# A nanobody against a bacterial cupin

The target is a bacterial protein containing a cupin type-2 domain.

Target sequence: MEIRRADSRPSSKGPDEYFTGSVRIDPLIEAPDPARVRASSVTFEPGARTAWHTHPLGQTLIVTAGRGWVQEWGGPKKEIGPGDVVWIPPGVKHWHGATSTTQMTHIAIQEAFEGKAVEWLEKVSDEEYDA

Starting nanobody: QVQLQESGGGLVQAGGSLRLSCAASGRTFSLGNMGWFRQAPGKEREFVATVIKIWGVPVYADFVKGRFTLSRDNAKNMVYLQMNSLKPEDTAVYYCGAARGLLSKGDVEKIDYWGQGTQVTVSS

The predicted pose of the binder on its target:
């Protein structure tokens, strides 16, 4: 059994290639084989968001603070808030981020398939974000 | 806190192949990124390939052009660089580098840990 204390975990900026705006990523778990779970706490500043992306085995988001958006390709943008749980099925193209006025934090949980937990796609434009 | 050890360098003729290995030990759970860098004589160290560990998607420098492939063995904390179609211009010391940060490409100044390097020499 291992306890990763809250004050001992690293914190990193989300790479500009995969995120728009200011994003902080706090890794929670990267389970060793044979487990495959990857989890992070992700904080988006107002207007910040992921690129469009998919997950080979899906993704669970758990909103812990603030308010944000989630949208699947071809669908409406949907607002999410604290306590909401979002399930994104395998292969579904989507994005998520904060609203334009409020920071948002969520836990993201996904599984690696053959070492890969995500397929990053194009950035979410300001037009798409504001739509 | 983290130690990196490269192996697999050597002398090879142009068009040949080498596979580099990097073993990571110590507090490897603190690493967000691992990758490969190189330094030719009289030049600055430059990015070759890197991977963000939680996502597992490698990114390559433009000069690689599909000739090199980065892979990992997560259970052994190993990162590999398969180098094919080697050119004399690829002659350099190759370094394993790792960072706590999530780096989509290797900024040399943001690397927290370096290996000792392994020499790759490509003869014409």
């Amino acid at each position: 059994m291992e306890i990763r204390r809250a004050d001992s975990r690293p914190s990193s900026k989300g790479p500009d290639e995969y995120f728009t705006g200011s994003v902080r990523i706090d890794p929670l778990i990267e389970a060793p084989d044979p487990a495959r779970v990857r989890a992070s706490s992700v904080t988006f500043e107002p207007g910040a968001r992921t690129a469009w992306h998919t997950h080979p085995l899906g993704q669970t988001l758990i909103v812990t603070a603030g308010r944000g958006w989630v949208q699947e390709w071809g669908g409406p943008k949907k607002e999410i808030g604290p306590g909401d749980v979002v399930w994104i099925p395998p292969g579904v193209k989507h994005w998520h981020g904060a609203t334009s006025t409020t920071q948002m934090t969520h836990i993201a949980i996904q599984e690696a398939f053959e070492g890969k937990a995500v397929e990053w796609l194009e950035k979410v434009s300001d037009e798409e974000y504001d739509a | 806190q983290v130690q990196l050890q490269e192996s697999g360098g050597g002398l090879v003729q142009a068009g040949g192949s080498l596979r580099l290995s990097c073993a990571a030990s110590g507090r490897t759970f603190s690493l967000g990124n691992m990758g490969w860098f190189r330094q030719a004589p009289g030049k600055e160290r430059e990015f070759v390939a890197t991977v963000i560990k939680i996502w597992g998607v490698p990114v390559y420098a433009d000069f690689v052009k599909g000739r090199f492939t980065l892979s990992r063995d997560n259970a052994k904390n190993m990162v590999y660089l398969q180098m094919n179609s080697l050119k004399p211009e690829d002659t350099a010391v190759y370094y394993c580098g790792a960072a706590r940060g999530l780096l989509s490409k290797g900024d040399v100044e943001k690397i927290d840990y370096w290996g000792q390097g392994t020499q790759v020499t490509v003869s014409s």

The site combines strands, which carry Ile25, Glu30, Arg38 and Trp120, with loops that include Ser12, Pro15, Tyr18 and Val118. Numbering is sequential along each chain, with no antibody scheme applied.

Every structure and verdict here comes from computation, and no affinity has been measured. Each mutant is built from, and compared with, the best nanobody so far, called the incumbent.

## CDR3 and the flank of CDR2

Problem: Gly101 in CDR3 only grazes the target's Ser12. What happens with aspartate in place of Gly101?

Solution: The calculation disfavors it. Aspartate merely brushes the target's Ser11 and Ser12. The binder's Leu102 gains Ser12 but loses Pro15, and its Val57 leaves Lys116 and Val118, so the cost may lie in shifted packing.

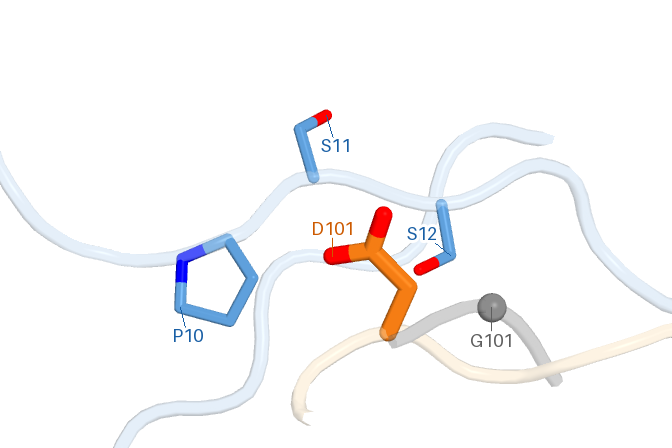
Aspartate in place of Gly101 near Pro10, Ser11 and Ser12, with the old side chain gray, the new one orange and target residues blue. Throughout, dashed lines are the polar contacts of just the one model drawn; a bond that most other predictions lack is treated as absent in the text.

Problem: Pro58 in CDR2 has no steady partner, while Ser104 in CDR3 hydrogen-bonds to the target's Glu17 and rests against Glu17 and Tyr18. How does a mutant fare with threonine in place of Pro58 and glycine in place of Ser104?

Solution: It is favored and becomes the incumbent. Thr58 finds no lasting contact, and Gly104 just skims the target's Pro15, Glu17 and Tyr18. The binder's Ile54 gains packing on Glu30 and Arg38, while Val57 loses Lys116 and Val118. The loops may settle better, but neither mutation can be credited alone.

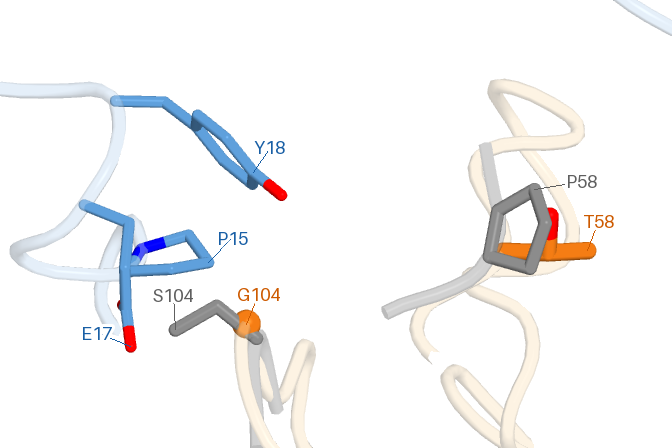
Glycine in place of Ser104 and threonine in place of Pro58, with the target's Pro15, Glu17 and Tyr18.

## The tip of CDR2

Problem: Ile54 now lies against the target's Glu30 and Arg38. What about glutamate in place of Ile54?

Solution: This is strongly disfavored, and no reliable pose emerges. Glutamate might pair with Arg38, but it probably sacrifices nonpolar packing and brings a like charge toward Glu30.

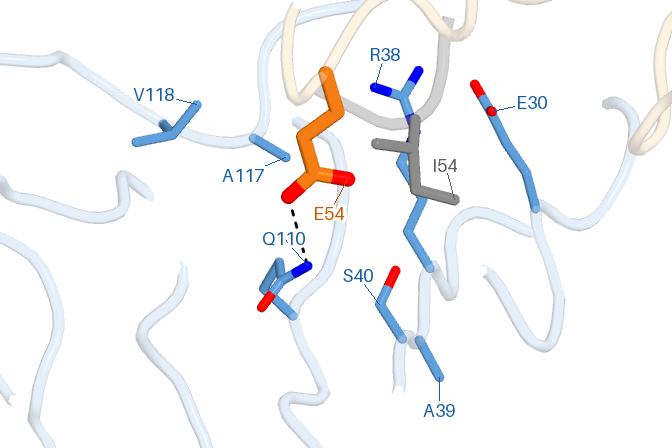
Glutamate in place of Ile54, with target residues including Glu30, Arg38 and Gln110.

Problem: Trp55 nestles among the target's Pro15, Phe19, Ile25, Val118 and Trp120, with a backbone-to-backbone hydrogen bond to Ala117. How does arginine in place of Trp55 compare?

Solution: The calculation disfavors it heavily and cannot place the nanobody with confidence. This hydrophobic pocket likely needs a broad ring and offers little compensation for burying a charge.

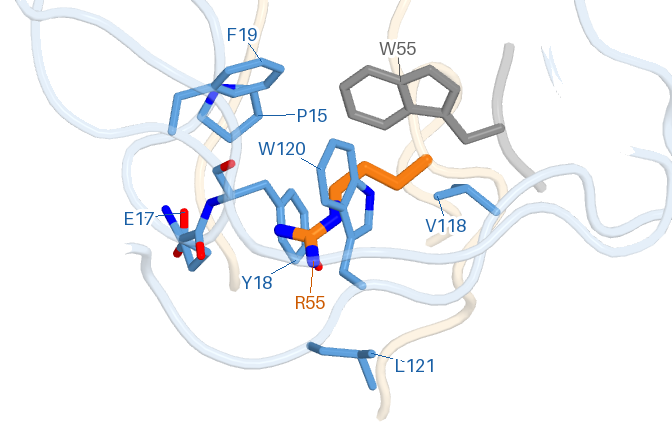
Arginine in place of Trp55, laid onto the earlier pose, near the target's Pro15, Phe19, Val118 and Trp120.

Problem: Gly56 lightly touches the target's Gly115 and Lys116. What follows from lysine in place of Gly56?

Solution: The mutant is sharply disfavored, with no trustworthy pose. A side chain may crowd this turn, or the backbone may need glycine's flexibility.

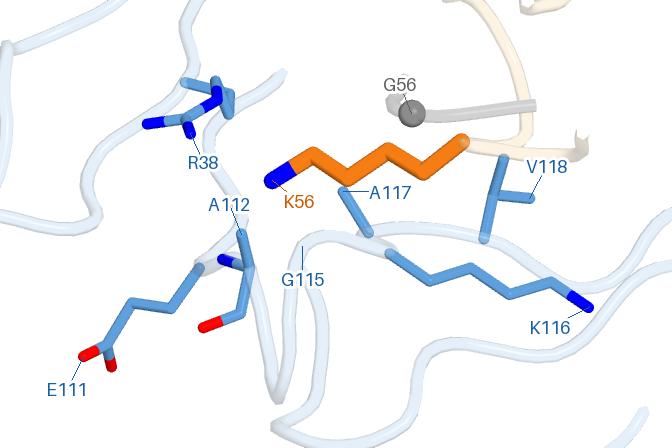
Lysine in place of Gly56, laid onto the earlier pose, near the target's Arg38, Gly115 and Lys116.

## Around the CDR2 tip

Problem: Gly101 still grazes the target's Ser12, but the incumbent now carries Thr58 and Gly104. What does aspartate in place of Gly101 do here?

Solution: This time the calculation favors it, and Asp101 is carried forward. It again only brushes Ser11 and Ser12, so its contacts do not explain the gain. The earlier packing losses do not recur, which suggests that the effect depends on the surrounding loops.

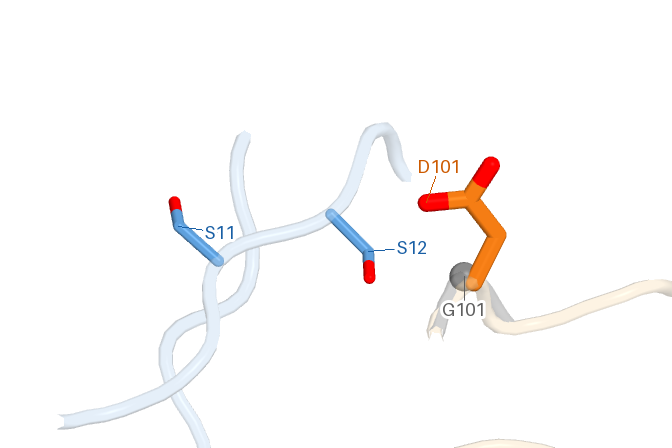
Aspartate in place of Gly101, beside the target's Ser11 and Ser12.

Problem: Val57 in CDR2 makes glancing contact with the target's Tyr18, Val118 and Trp120. What comes of threonine in place of Val57?

Solution: The calculation is essentially indifferent, and valine stays. Threonine packs against Tyr18 and Trp120 and hydrogen-bonds to the latter. That bond may only repay the cost of taking a hydroxyl out of water.

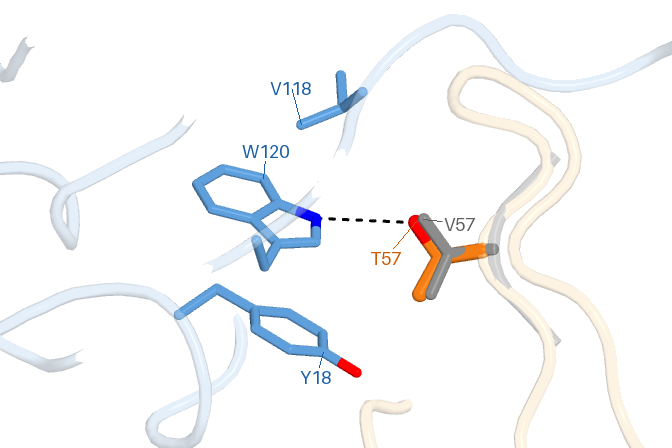
Threonine in place of Val57, with the target's Tyr18, Val118 and Trp120.

Problem: Asn33 in CDR1 has no consistent contact with the target. What is the effect of threonine in place of Asn33?

Solution: The mutant is favored and takes over as incumbent. Threonine has no steady partner either, but the binder's Val57 now packs on the target's Trp120. The benefit is presumably indirect, perhaps through support for the neighboring loops.

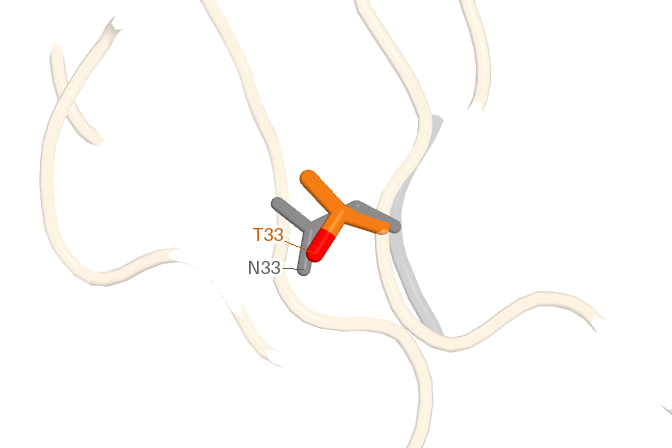
Threonine in place of Asn33, with no target residue close enough to draw.

Problem: Gly56 remains in light contact with the target's Gly115 and Lys116. How is leucine in place of Gly56 judged?

Solution: It is disfavored. Leucine packs on the target's Arg38, Gly115 and Lys116, and the binder's Lys53 and Ile54 gain backbone hydrogen bonds to Arg38. However, Val57 loses Trp120, and the salt bridge from framework Arg72 to the target's Glu30 breaks. Even uncharged bulk here seems to displace useful contacts.

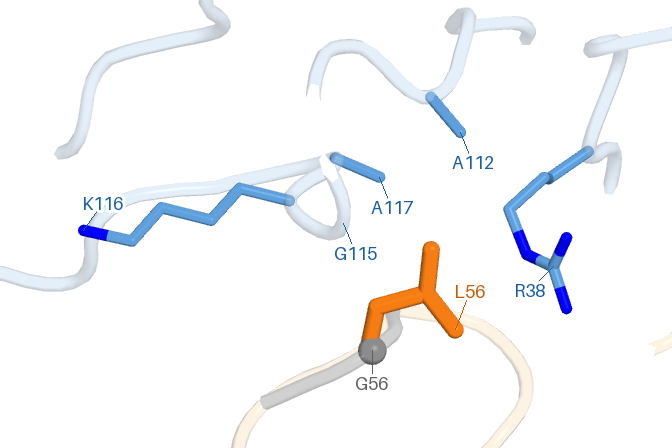
Leucine in place of Gly56, near the target's Arg38, Gly115 and Lys116.

Problem: Ile52 in CDR2 and Gly104 both skim the target's Pro15 and Tyr18, and Gly104 also reaches Glu17. What happens with phenylalanine in place of both Ile52 and Gly104?

Solution: The calculation disfavors the pair. Phe52 packs on Pro15 and Tyr18, Phe104 on Glu17 and Tyr18, and the binder's Trp55 gains Tyr18. Yet Ile54 loses the target's Glu30 and Val57 loses Trp120. The added bulk may shift CDR2, though the two effects cannot be separated.

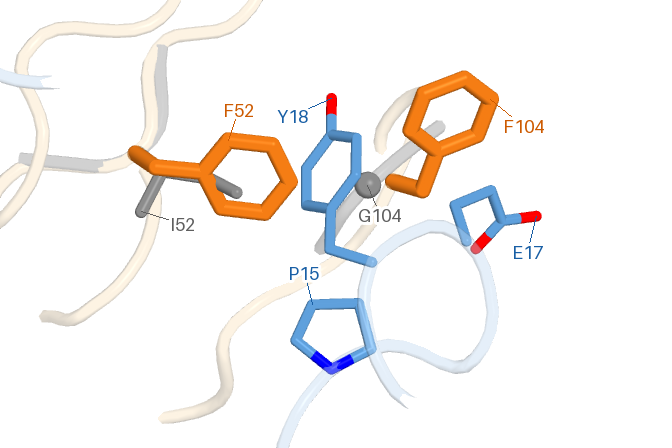
Phenylalanine in place of Gly104 and Ile52, with the target's Pro15, Glu17 and Tyr18.

## CDR3 along the Ser12 loop

Problem: Arg100 holds no steady target contact in the incumbent. What does histidine in place of Arg100 do?

Solution: It is neither favored nor disfavored, so arginine remains. A backbone hydrogen bond to the target's Ser12 appears, but apparently adds little.

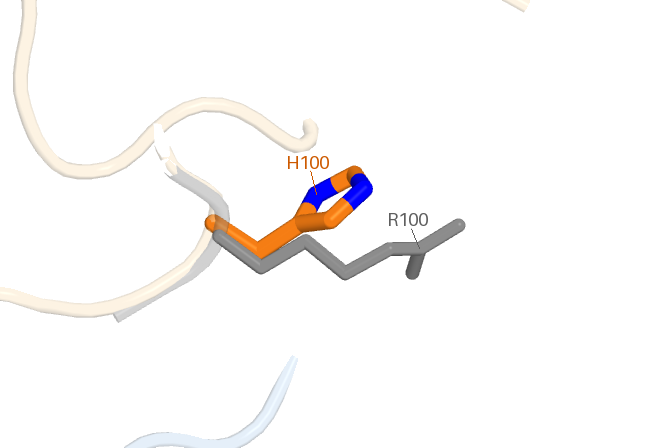
Histidine in place of Arg100, with no target residue near enough to show.

Problem: Leu102 rests on the target's Pro15 and Ile25. How does isoleucine in place of Leu102 fare?

Solution: The two come out about level, and leucine is kept. Isoleucine retains both partners and adds packing and a backbone hydrogen bond with Ser12. Either isomer seems to cover this nonpolar patch adequately.

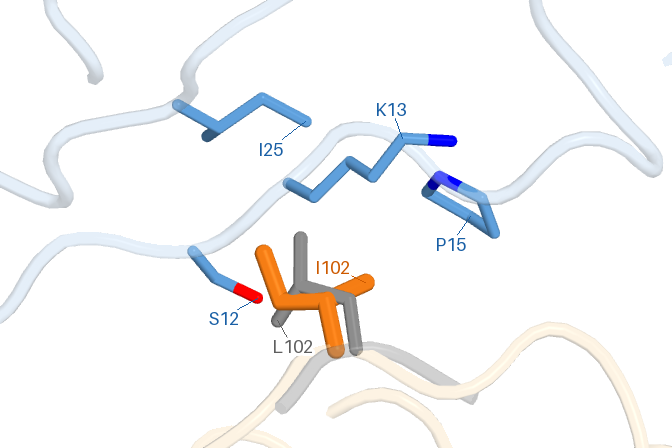
Isoleucine in place of Leu102, with the target's Ser12, Lys13, Pro15 and Ile25.

## Across the three loops

Problem: Phe29 in CDR1 grazes the target's Ser8 and Pro10, and Gly56 grazes Gly115 and Lys116. What results from aspartate in place of Phe29 together with arginine in place of Gly56?

Solution: The calculation strongly disfavors this mutant. Asp29 scarcely reaches the target's Arg4 and Pro10. Arg56 forms a salt bridge with Asp33 and packs on Arg38, Ala112 and Gly115, putting its positive charge close to that of Arg38. Crowding and repulsion would fit the other results at position 56, but Asp29 may contribute too.

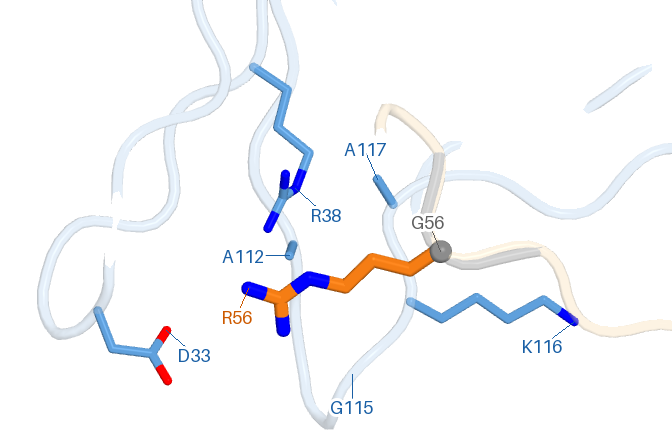
Arginine in place of Gly56, near the target's Asp33, Arg38 and Gly115.

Problem: Ile54 packs on the target's Glu30 and Arg38, while Gly104 skims Pro15, Glu17 and Tyr18. What about phenylalanine in place of Ile54 with arginine in place of Gly104?

Solution: The pair is disfavored by a wide margin. Phe54 lies against the target's Pro27, Arg38, Ala39 and Ser40, with a backbone hydrogen bond to Arg38, but no longer packs on Glu30. Arg104 meets Glu17 and Tyr18. The binder's Phe29 gains Pro27 and Trp55 gains Tyr18, while Val57 loses Trp120. The larger residues may force a poorer fit despite the added contacts.

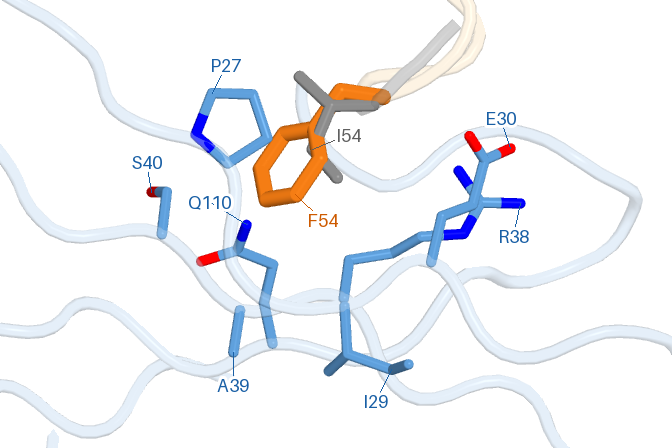
Phenylalanine in place of Ile54, among target residues including Pro27, Glu30, Arg38 and Ser40.

Problem: Ser30 in CDR1 just reaches the target's Pro10. What follows from asparagine in place of Ser30?

Solution: The calculation shows no clear preference, and serine stays. Asparagine brushes Ser8 and Pro10, and framework Asn74 gains a hydrogen bond to the backbone of the target's Asp33. Position 30 is probably too peripheral to matter much.

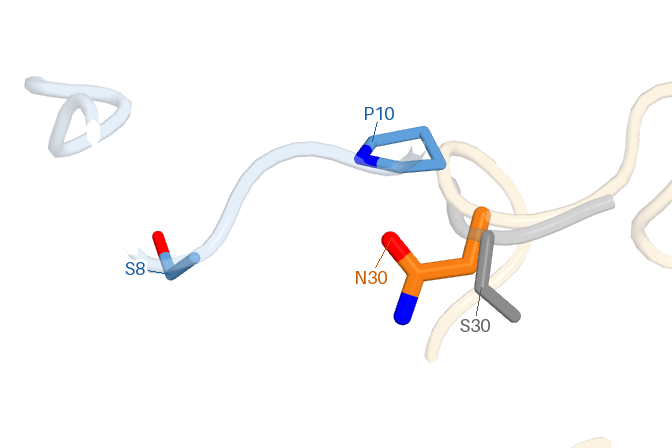
Asparagine in place of Ser30, beside the target's Ser8 and Pro10.

Problem: Gly104 lightly touches the target's Pro15, Glu17 and Tyr18. What does arginine in place of Gly104 do alone?

Solution: It is disfavored, though less severely than with Phe54, which suggests that the ring adds its own penalty. Arginine packs on Glu17 and Tyr18 without a salt bridge. The binder's Phe29 again gains Pro27 and Trp55 gains Tyr18, but Ile54 loses Glu30 and Val57 loses Trp120. The same losses accompany Phe104, so bulk here probably shifts CDR2.

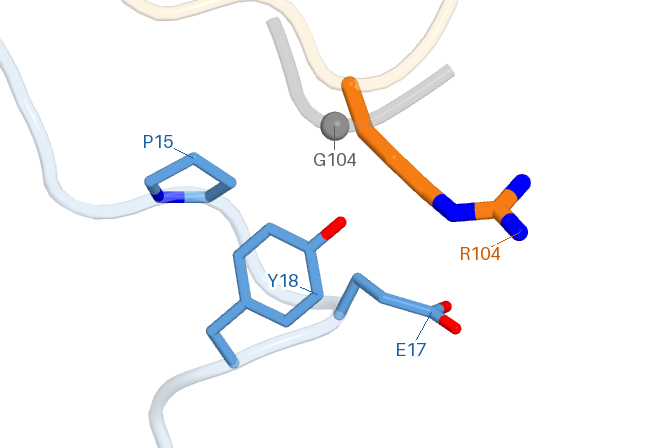
Arginine in place of Gly104, with the target's Pro15, Glu17 and Tyr18.

Problem: Phe29 sits at the fringe of the target's Ser8 and Pro10. How does valine in place of Phe29 compare?

Solution: The verdict is about even, and the incumbent stands. Valine only grazes the target's Arg4 and Pro10, so the ring seems to contribute little.

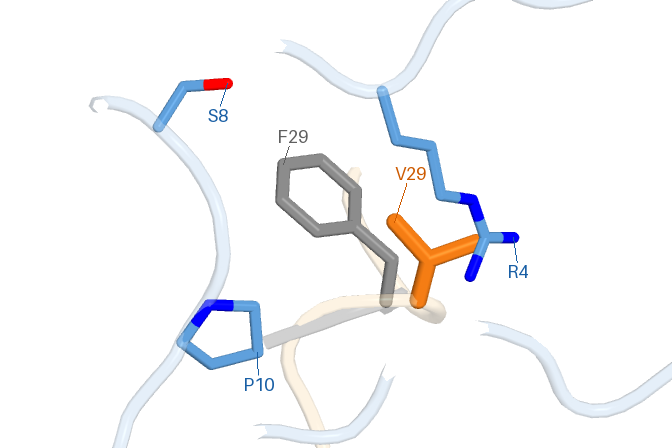
Valine in place of Phe29, with the target's Arg4, Ser8 and Pro10.

## The whole interface

The best design carries Thr33, Thr58, Asp101 and Gly104. The calculation strongly favors it over the start and models its interface with confidence.

Final nanobody: QVQLQESGGGLVQAGGSLRLSCAASGRTFSLGTMGWFRQAPGKEREFVATVIKIWGVTVYADFVKGRFTLSRDNAKNMVYLQMNSLKPEDTAVYYCGAARDLLGKGDVEKIDYWGQGTQVTVSS

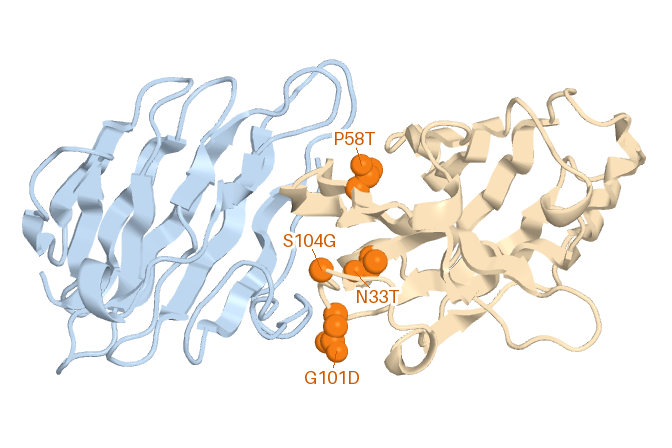
The final complex, with the target pale blue, the binder pale orange and side chains that differ from the start as orange spheres.

The predictions favor an interface built on CDR2. Trp55 fills the target's hydrophobic pocket of Pro15, Phe19, Ile25, Val118 and Trp120 and bonds to the Ala117 backbone. Beside it they favor aliphatic Ile54 against Glu30 and Arg38, glycine at 56, and valine or threonine at 57 against Tyr18 and Trp120. In CDR3, leucine or isoleucine at 102 covers Pro15 and Ile25.

The binder's Lys53 and Arg72 meet the target's Glu30, its Asn74 bonds to the Ala31 backbone, and its Lys105 rests on Glu17, though none of these four is tested by mutation. Thr33 appears to help indirectly, and Asp101 is favored only alongside Thr58 and Gly104. Positions 29, 30 and 100 tolerate the single mutations tried.

The predictions argue against glutamate or probably a large ring at 54, arginine at 55, and bulky side chains at 56 or 104. Above all, they favor keeping the CDR2 tip seated over adding contacts around it.